Changing a minibinder against a DUF2846 domain-containing protein

The target is a DUF2846 domain-containing protein from Gammaproteobacteria.

Target sequence: MQAFSHLSLSRRRVGPGLFSSLLAALFLAASFPVQAQDDALPFAKPGEDSAMIVGALGRPAQYIYPVEFIEIDGKNIHPREVMWLEPGEYELTVRAFITNPPGLRSGARSRSNEDNNRITVVVEAGKEYSIGVKYDASRPASRYNTVVYRVEQN

Starting binder: SEEDEEEILELLERIERGEASEEVLRRLKRRLIRRARRRGKDYLVADINRSFRRRIRVLRDGYEGAEEEVAVVARAYVKAVL

Predicted starting complex, target first:
Amino acid sequence: MQAFSHLSLSRRRVGPGLFSSLLAALFLAASFPVQAQDDALPFAKPGEDSAMIVGALGRPAQYIYPVEFIEIDGKNIHPREVMWLEPGEYELTVRAFITNPPGLRSGARSRSNEDNNRITVVVEAGKEYSIGVKYDASRPASRYNTVVYRVEQN
Amino acid sequence: SEEDEEEILELLERIERGEASEEVLRRLKRRLIRRARRRGKDYLVADINRSFRRRIRVLRDGYEGAEEEVAVVARAYVKAVL
Repeated sequence: MQAFSHLSLSRRRVGPGLFSSLLAALFLAASFPVQAQDDALPFAKPGEDSAMIVGALGRPAQYIYPVEFIEIDGKNIHPREVMWLEPGEYELTVRAFITNPPGLRSGARSRSNEDNNRITVVVEAGKEYSIGVKYDASRPASRYNTVVYRVEQN
Repeated sequence: SEEDEEEILELLERIERGEASEEVLRRLKRRLIRRARRRGKDYLVADINRSFRRRIRVLRDGYEGAEEEVAVVARAYVKAVL
């Protein structure tokens, strides 16, 4: 490669913004086969046309713990506690920050919490979705499950 | 005290105006932890520490939306502590 850096062309070795523009154009031109559209991450700008997804805080009185989001539809993202997504349906994977868990002893069937760290949500523009991991003692093994515990209109 | 609450709200307002800095976030973190302990909300202390340390790193290295994330997280913890 180097070449179109084209470059070659060469002389302006230092206009980073110009190269960014060209790369964006090439991506657009080359890649609207089916595959590229489905791989894009659905991040949106904050505002009334996006859904806000919040993992901060939890709800301690109900044993709902804060989370950060680590995957969207199986694709890794930079871990974050708040994000804005285009309206749509998503499978979110979270990592919970569980402090002072109830029952503190072993015996919780917590060996495999990975299956409970995912949730499918349908999110709408202008709404805020609060997501956390809830401990539910009513299950035989005291399990942790990802839940939406609050939905608010912005 | 009243002065602590006023300082917390002032720091939050600076963050919400886009004037967040590592120093502002560290000051807000320390004030929130102190108040959480006085209000019997010790269960928030670990989360405040973790979340604000993460926000300081994100602010330094930044991605699009990082300042907005910092503001939303800061407001959430201020509301929970006050």

All structures and binding outcomes here are computed predictions, with nothing measured.

Trial 1. Q: Binder Asp47 grazes target Pro66, Phe97 and Thr99, while binder Val58 makes no lasting contact. How does the starting design fare with histidine in place of Asp47 and isoleucine in place of Val58?

A: It ranks lower. His47 rests against all three target residues and hydrogen-bonds to Thr99, and Ile58 stays clear. These added contacts do not explain the decline.

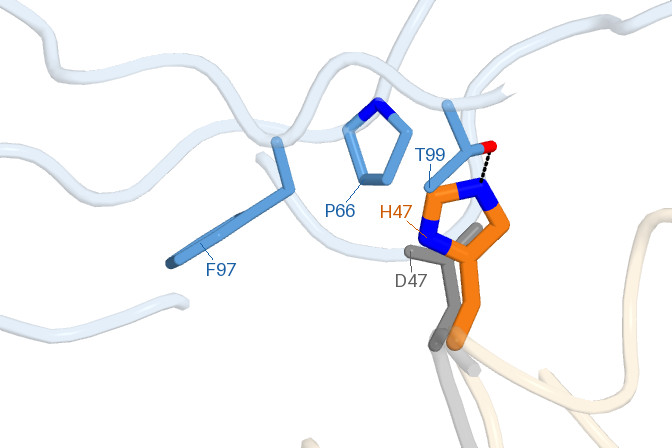
Histidine in place of Asp47 beside target Pro66, Phe97 and Thr99, with old side chains gray, new ones orange and target residues blue. Only one of the repeated predictions is pictured each time, with dashes for its possible hydrogen bonds; a bond that most other predictions lack is treated as absent in the text.

Trial 2. Q: Ala80, in the binder's fourth helix, touches target Leu57. What does valine in its place do?

A: The design ranks lower than the incumbent. Val80 touches the same leucine, so its branched bulk may strain the helix without adding a partner.

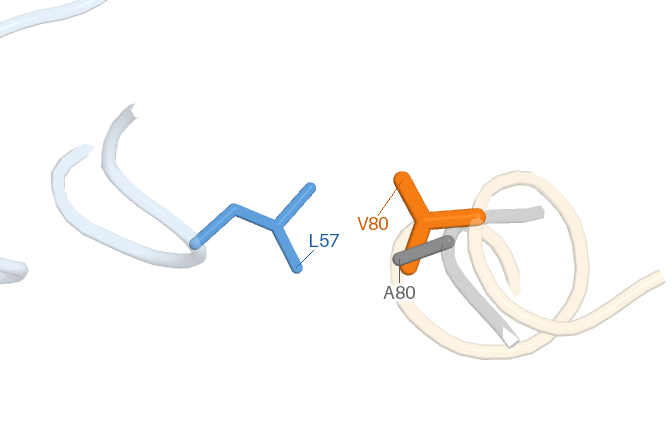
Valine in place of Ala80, with target Leu57.

Trial 3. Q: Binder Ser51 hydrogen-bonds to target Glu81, and Val72 lies against target Met52, Val82 and Trp84. What follows from phenylalanine in place of Ser51 and tryptophan in place of Val72?

A: A lower rank. The binder moves, Phe51 finds no stable partner, and Trp72 trades target Trp84 for Val54. Binder Arg50 also loses its salt bridge to target Glu81, though Arg54 gains one. Either ring may be too bulky.

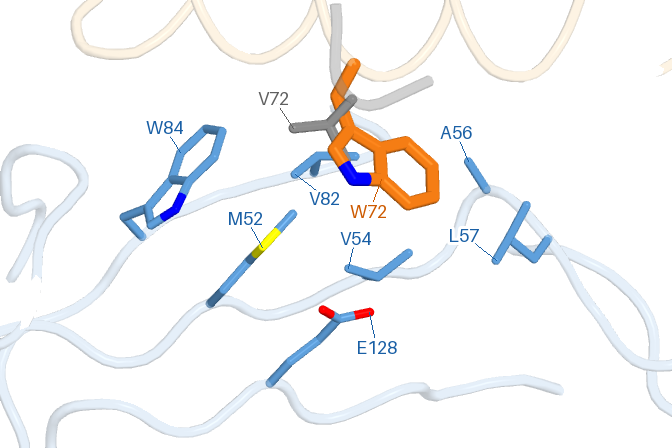
Tryptophan in place of Val72 near target Met52, Val54, Val82 and Trp84.

Trial 4. Q: Binder Arg50 pairs with target Glu81 and touches Phe97. Binder Glu69 meets target Val82 and bonds to the Glu81 backbone, and binder Ala76 touches target Leu57. What about tyrosine in place of Arg50, phenylalanine in place of Glu69 and leucine in place of Ala76?

A: The variant ranks far lower and cannot be placed reliably on the target. Removing two polar links to target Glu81 is a plausible cause.

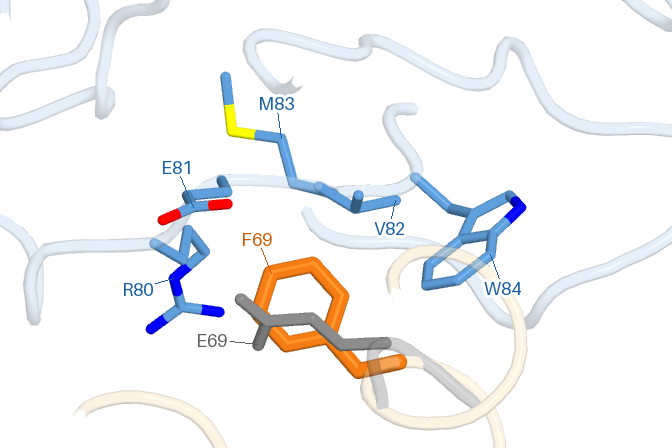
Phenylalanine in place of Glu69, overlaid on the incumbent's pose, near target Arg80, Glu81 and Val82.

Trial 5. Q: Binder Ser51 bonds to target Glu81, Val73 brushes target Glu81 and Val82, and Tyr77 leans on target Leu57. How do glutamine in place of Ser51, leucine in place of Val73 and phenylalanine in place of Tyr77 fare?

A: Together they rank far lower. The predicted placement is too uncertain for contacts to explain why.

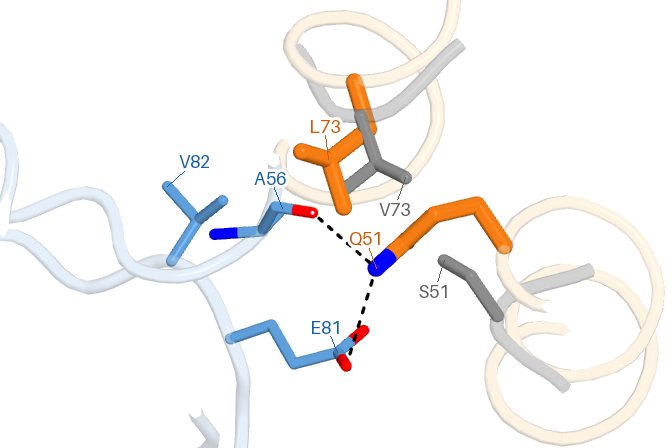
Glutamine in place of Ser51 and leucine in place of Val73, with target Ala56, Glu81 and Val82.

Trial 6. Q: Binder Arg55 forms a salt bridge with target Glu81, Glu64 skims target Lys45, and Tyr77 meets target Leu57. What happens with valine in place of Arg55, glycine in place of Glu64 and phenylalanine in place of Tyr77?

A: The design ranks far below the incumbent. Its pose changes, and of the new residues only Phe77 holds a contact, still with target Leu57. The lost salt bridge may contribute.

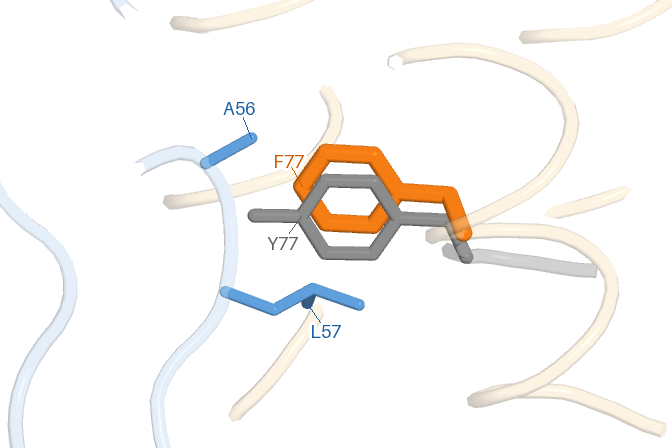
Phenylalanine in place of Tyr77, with target Ala56 and Leu57.

Trial 7. Q: In the third helix, binder Arg50 contacts target Glu81 and Phe97. Binder Arg54 pairs with target Glu68, bonds to the Pro79 backbone and sits near the like-charged Arg95. What does lysine in place of each binder arginine do?

A: It ranks far lower. Lys50 disengages, while Lys54 bridges target Glu68 and Glu81 and touches Phe97, without the backbone bond. Charge alone seems insufficient, and arginine's reach and broad hydrogen-bonding tip may matter.

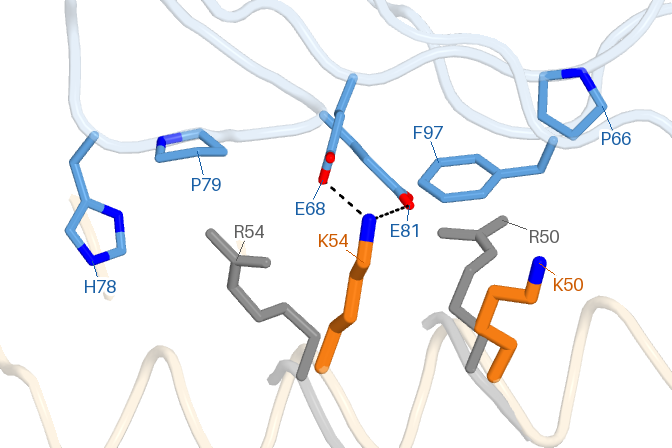
Lysine in place of Arg50 and Arg54, near target Glu68, Glu81 and Phe97.

Trial 8. Q: Binder Tyr43 rests on target Pro60, and Tyr77 on target Leu57. What if phenylalanine stands in place of both tyrosines?

A: The pair ranks lower. Both rings keep their partners and binder Val73 gains target Ala56, but binder Tyr63 loses target Arg80 and Ala76 loses target Leu57. The hydroxyls may help seat the binder.

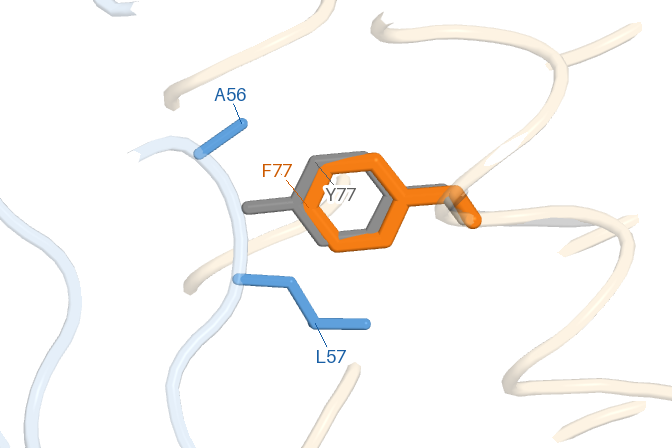
Phenylalanine in place of Tyr77, beside target Ala56 and Leu57.

Trial 9. Q: Binder Ser51 bonds to target Glu81, and Ala80 touches target Leu57. How do glutamine in place of Ser51 and proline in place of Ala80 fare?

A: They rank far lower, with no dependable binding arrangement. Proline lacks a backbone amide hydrogen and may disrupt the helix, though glutamine could share the blame.

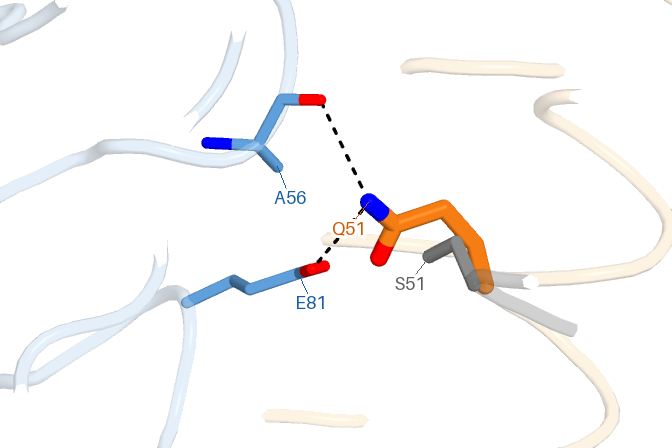
Glutamine in place of Ser51, with target Ala56 and Glu81.

Trial 10. Q: Binder Glu68 lies against target Pro46 and Trp84. What does tyrosine in its place do?

A: This single change ranks far lower. Tyr68 keeps both partners, but binder Arg54 loses its bond to the target Pro79 backbone. The contacts leave so large a drop unexplained.

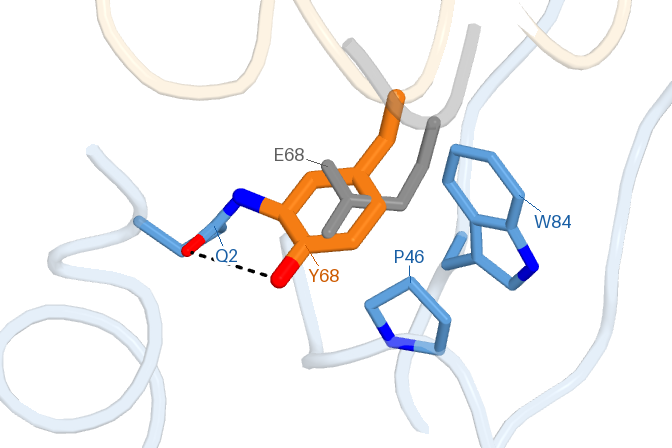
Tyrosine in place of binder Glu68, with target Pro46 and Trp84.

Trial 11. Q: Binder Val72 faces target Met52, Val82 and Trp84. What does alanine in its place do?

A: It ranks higher and becomes the incumbent. Ala72 keeps target Val82 and Trp84 but leaves Met52. Binder Arg54 again loses its backbone bond, which therefore seems dispensable. An unbranched residue may suit this helical position better.

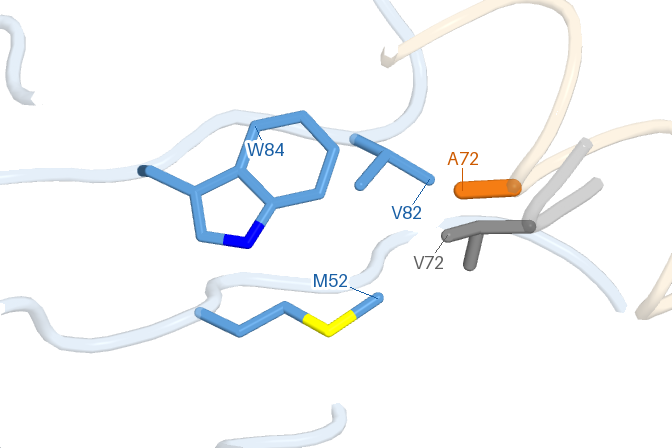
Alanine in place of Val72, with target Met52, Val82 and Trp84.

Trial 12. Q: The binder's loop residue Gly65 has no regular partner, and Ala76 touches target Leu57. What comes of glutamate in place of Gly65 and isoleucine in place of Ala76?

A: The design ranks higher, and both changes carry forward. Glu65 only brushes target Phe43, while Ile76 covers target Ala56 and Leu57. Binder Tyr77 gains a hydrogen bond to the Leu57 backbone. Fuller hydrophobic packing probably helps, though neither change is tested alone.

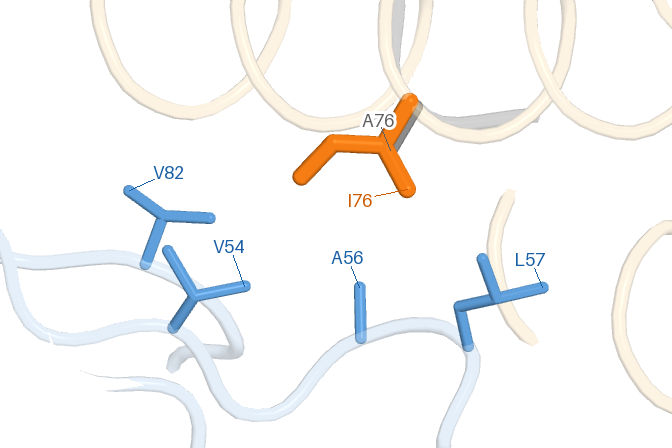
Isoleucine in place of Ala76, near target Ala56 and Leu57.

Trial 13. Q: Binder Ser51 bonds to target Glu81, and Val73 now sits against target Val82. What about glutamine in place of Ser51 and leucine in place of Val73?

A: The result ranks below the incumbent. Both keep their partners, but binder Glu68 loses target Trp84, Ala72 loses target Val82, and Glu69 swaps its backbone bond for a salt bridge to target Arg80. The longer side chains may nudge the fourth helix away.

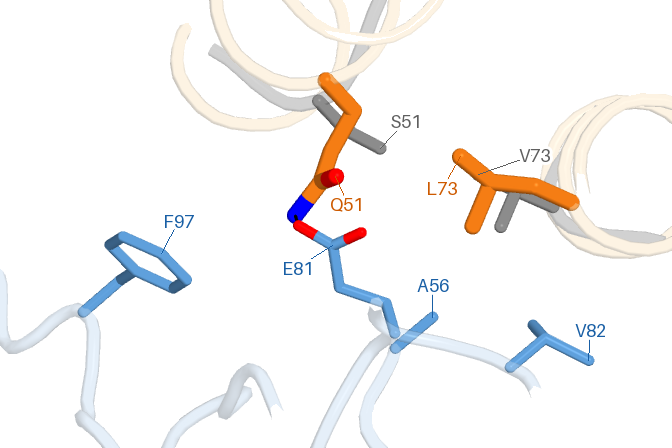
Leucine in place of Val73 and glutamine in place of Ser51, near target Glu81 and Val82.

Trial 14. Q: Binder Glu69 touches target Arg80 and Val82 and bonds to the Glu81 backbone. Binder Tyr77 touches and bonds to target Leu57. How do lysine in place of Glu69 and leucine in place of Tyr77 fare?

A: The variant ranks far lower. The binder shifts, both backbone bonds vanish, and Lys69 sits near the positive target Arg80. Repulsion and the lost bonds probably both contribute.

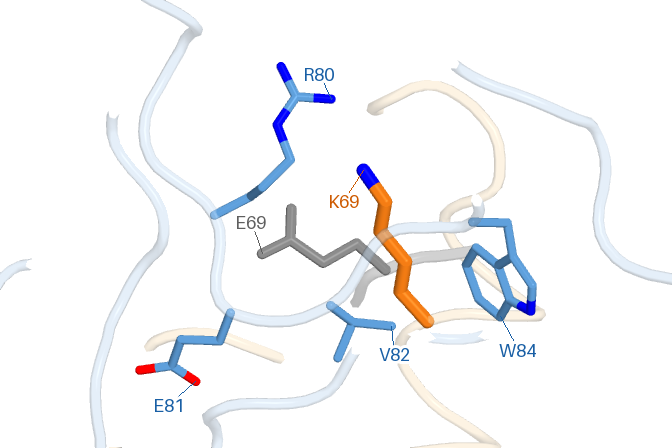
Lysine in place of Glu69, near target Arg80, Val82 and Trp84.

Trial 15. Q: Binder Ala46 grazes target Thr99, Tyr63 lies on target His78 and Arg80, and Ala72 meets target Val82 and Trp84. What happens with glutamine in place of Ala46, phenylalanine in place of Tyr63 and glutamate in place of Ala72?

A: The trio ranks higher, giving a new incumbent. Gln46 settles against target Thr99, Phe63 keeps the same partners, and Glu72 adds target Met52. Glutamate may supply reach without valine's branching near the backbone, but no change can be credited individually.

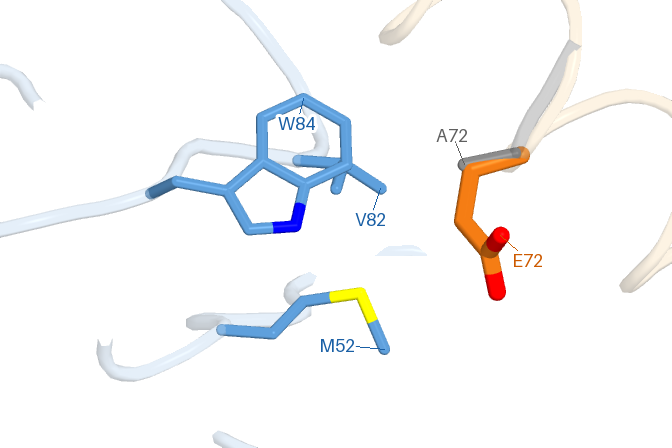
Glutamate in place of Ala72, with target Met52, Val82 and Trp84.

Trial 16. Q: Binder Phe63 touches target His78 and Arg80, and Tyr77 bonds to the target Leu57 backbone. What follows from tyrosine in place of Phe63 and phenylalanine in place of Tyr77?

A: A far lower rank. Tyr63 keeps its partners, but Phe77 cannot make the bond and only skims target Ala56 and Leu57. Binder Ala80 loses target Leu57, and Glu65 loses a salt bridge to target Lys45. The missing hydroxyl is a likely factor.

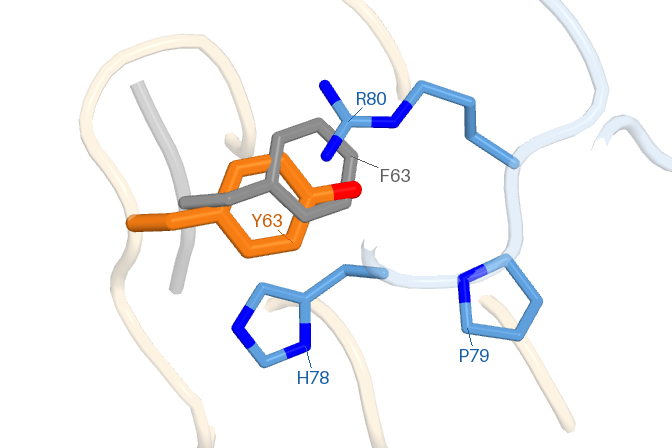
Tyrosine in place of Phe63, with target His78, Pro79 and Arg80.

The best design comes from trial 15 and ranks far higher than the start, with a confidently predicted interface. It carries Gln46, Phe63, Glu65, Glu72 and Ile76.

Final binder: SEEDEEEILELLERIERGEASEEVLRRLKRRLIRRARRRGKDYLVQDINRSFRRRIRVLRDGFEEAEEEVAEVARIYVKAVL

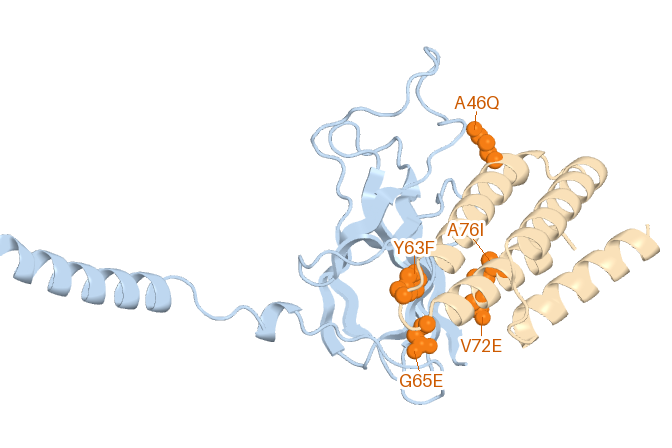
The final complex, with the target pale blue, the binder pale orange and side chains that differ from the start as orange spheres.

Against this target, the predictions favor a polar third helix, with binder Arg50, Ser51 and Arg55 around target Glu81 and binder Arg54 paired with target Glu68. They favor acidic binder residues at 64 and 65 beside target Lys45, at 68 against target Trp84 and at 69 near target Arg80. Aromatic rings at binder 43 and 63 cover target Pro60 and His78, respectively.

Over target Val82 and Trp84, alanine or glutamate appears to suit binder position 72. Target Leu57 is best met by binder Ile76, Tyr77 and a small Ala80. Every variant replacing Ser51 or Tyr77 ranks lower, though always with other changes present. The predictions argue against tyrosine at binder 68, valine at 80, lysines at both 50 and 54, and probably positive charge at 69.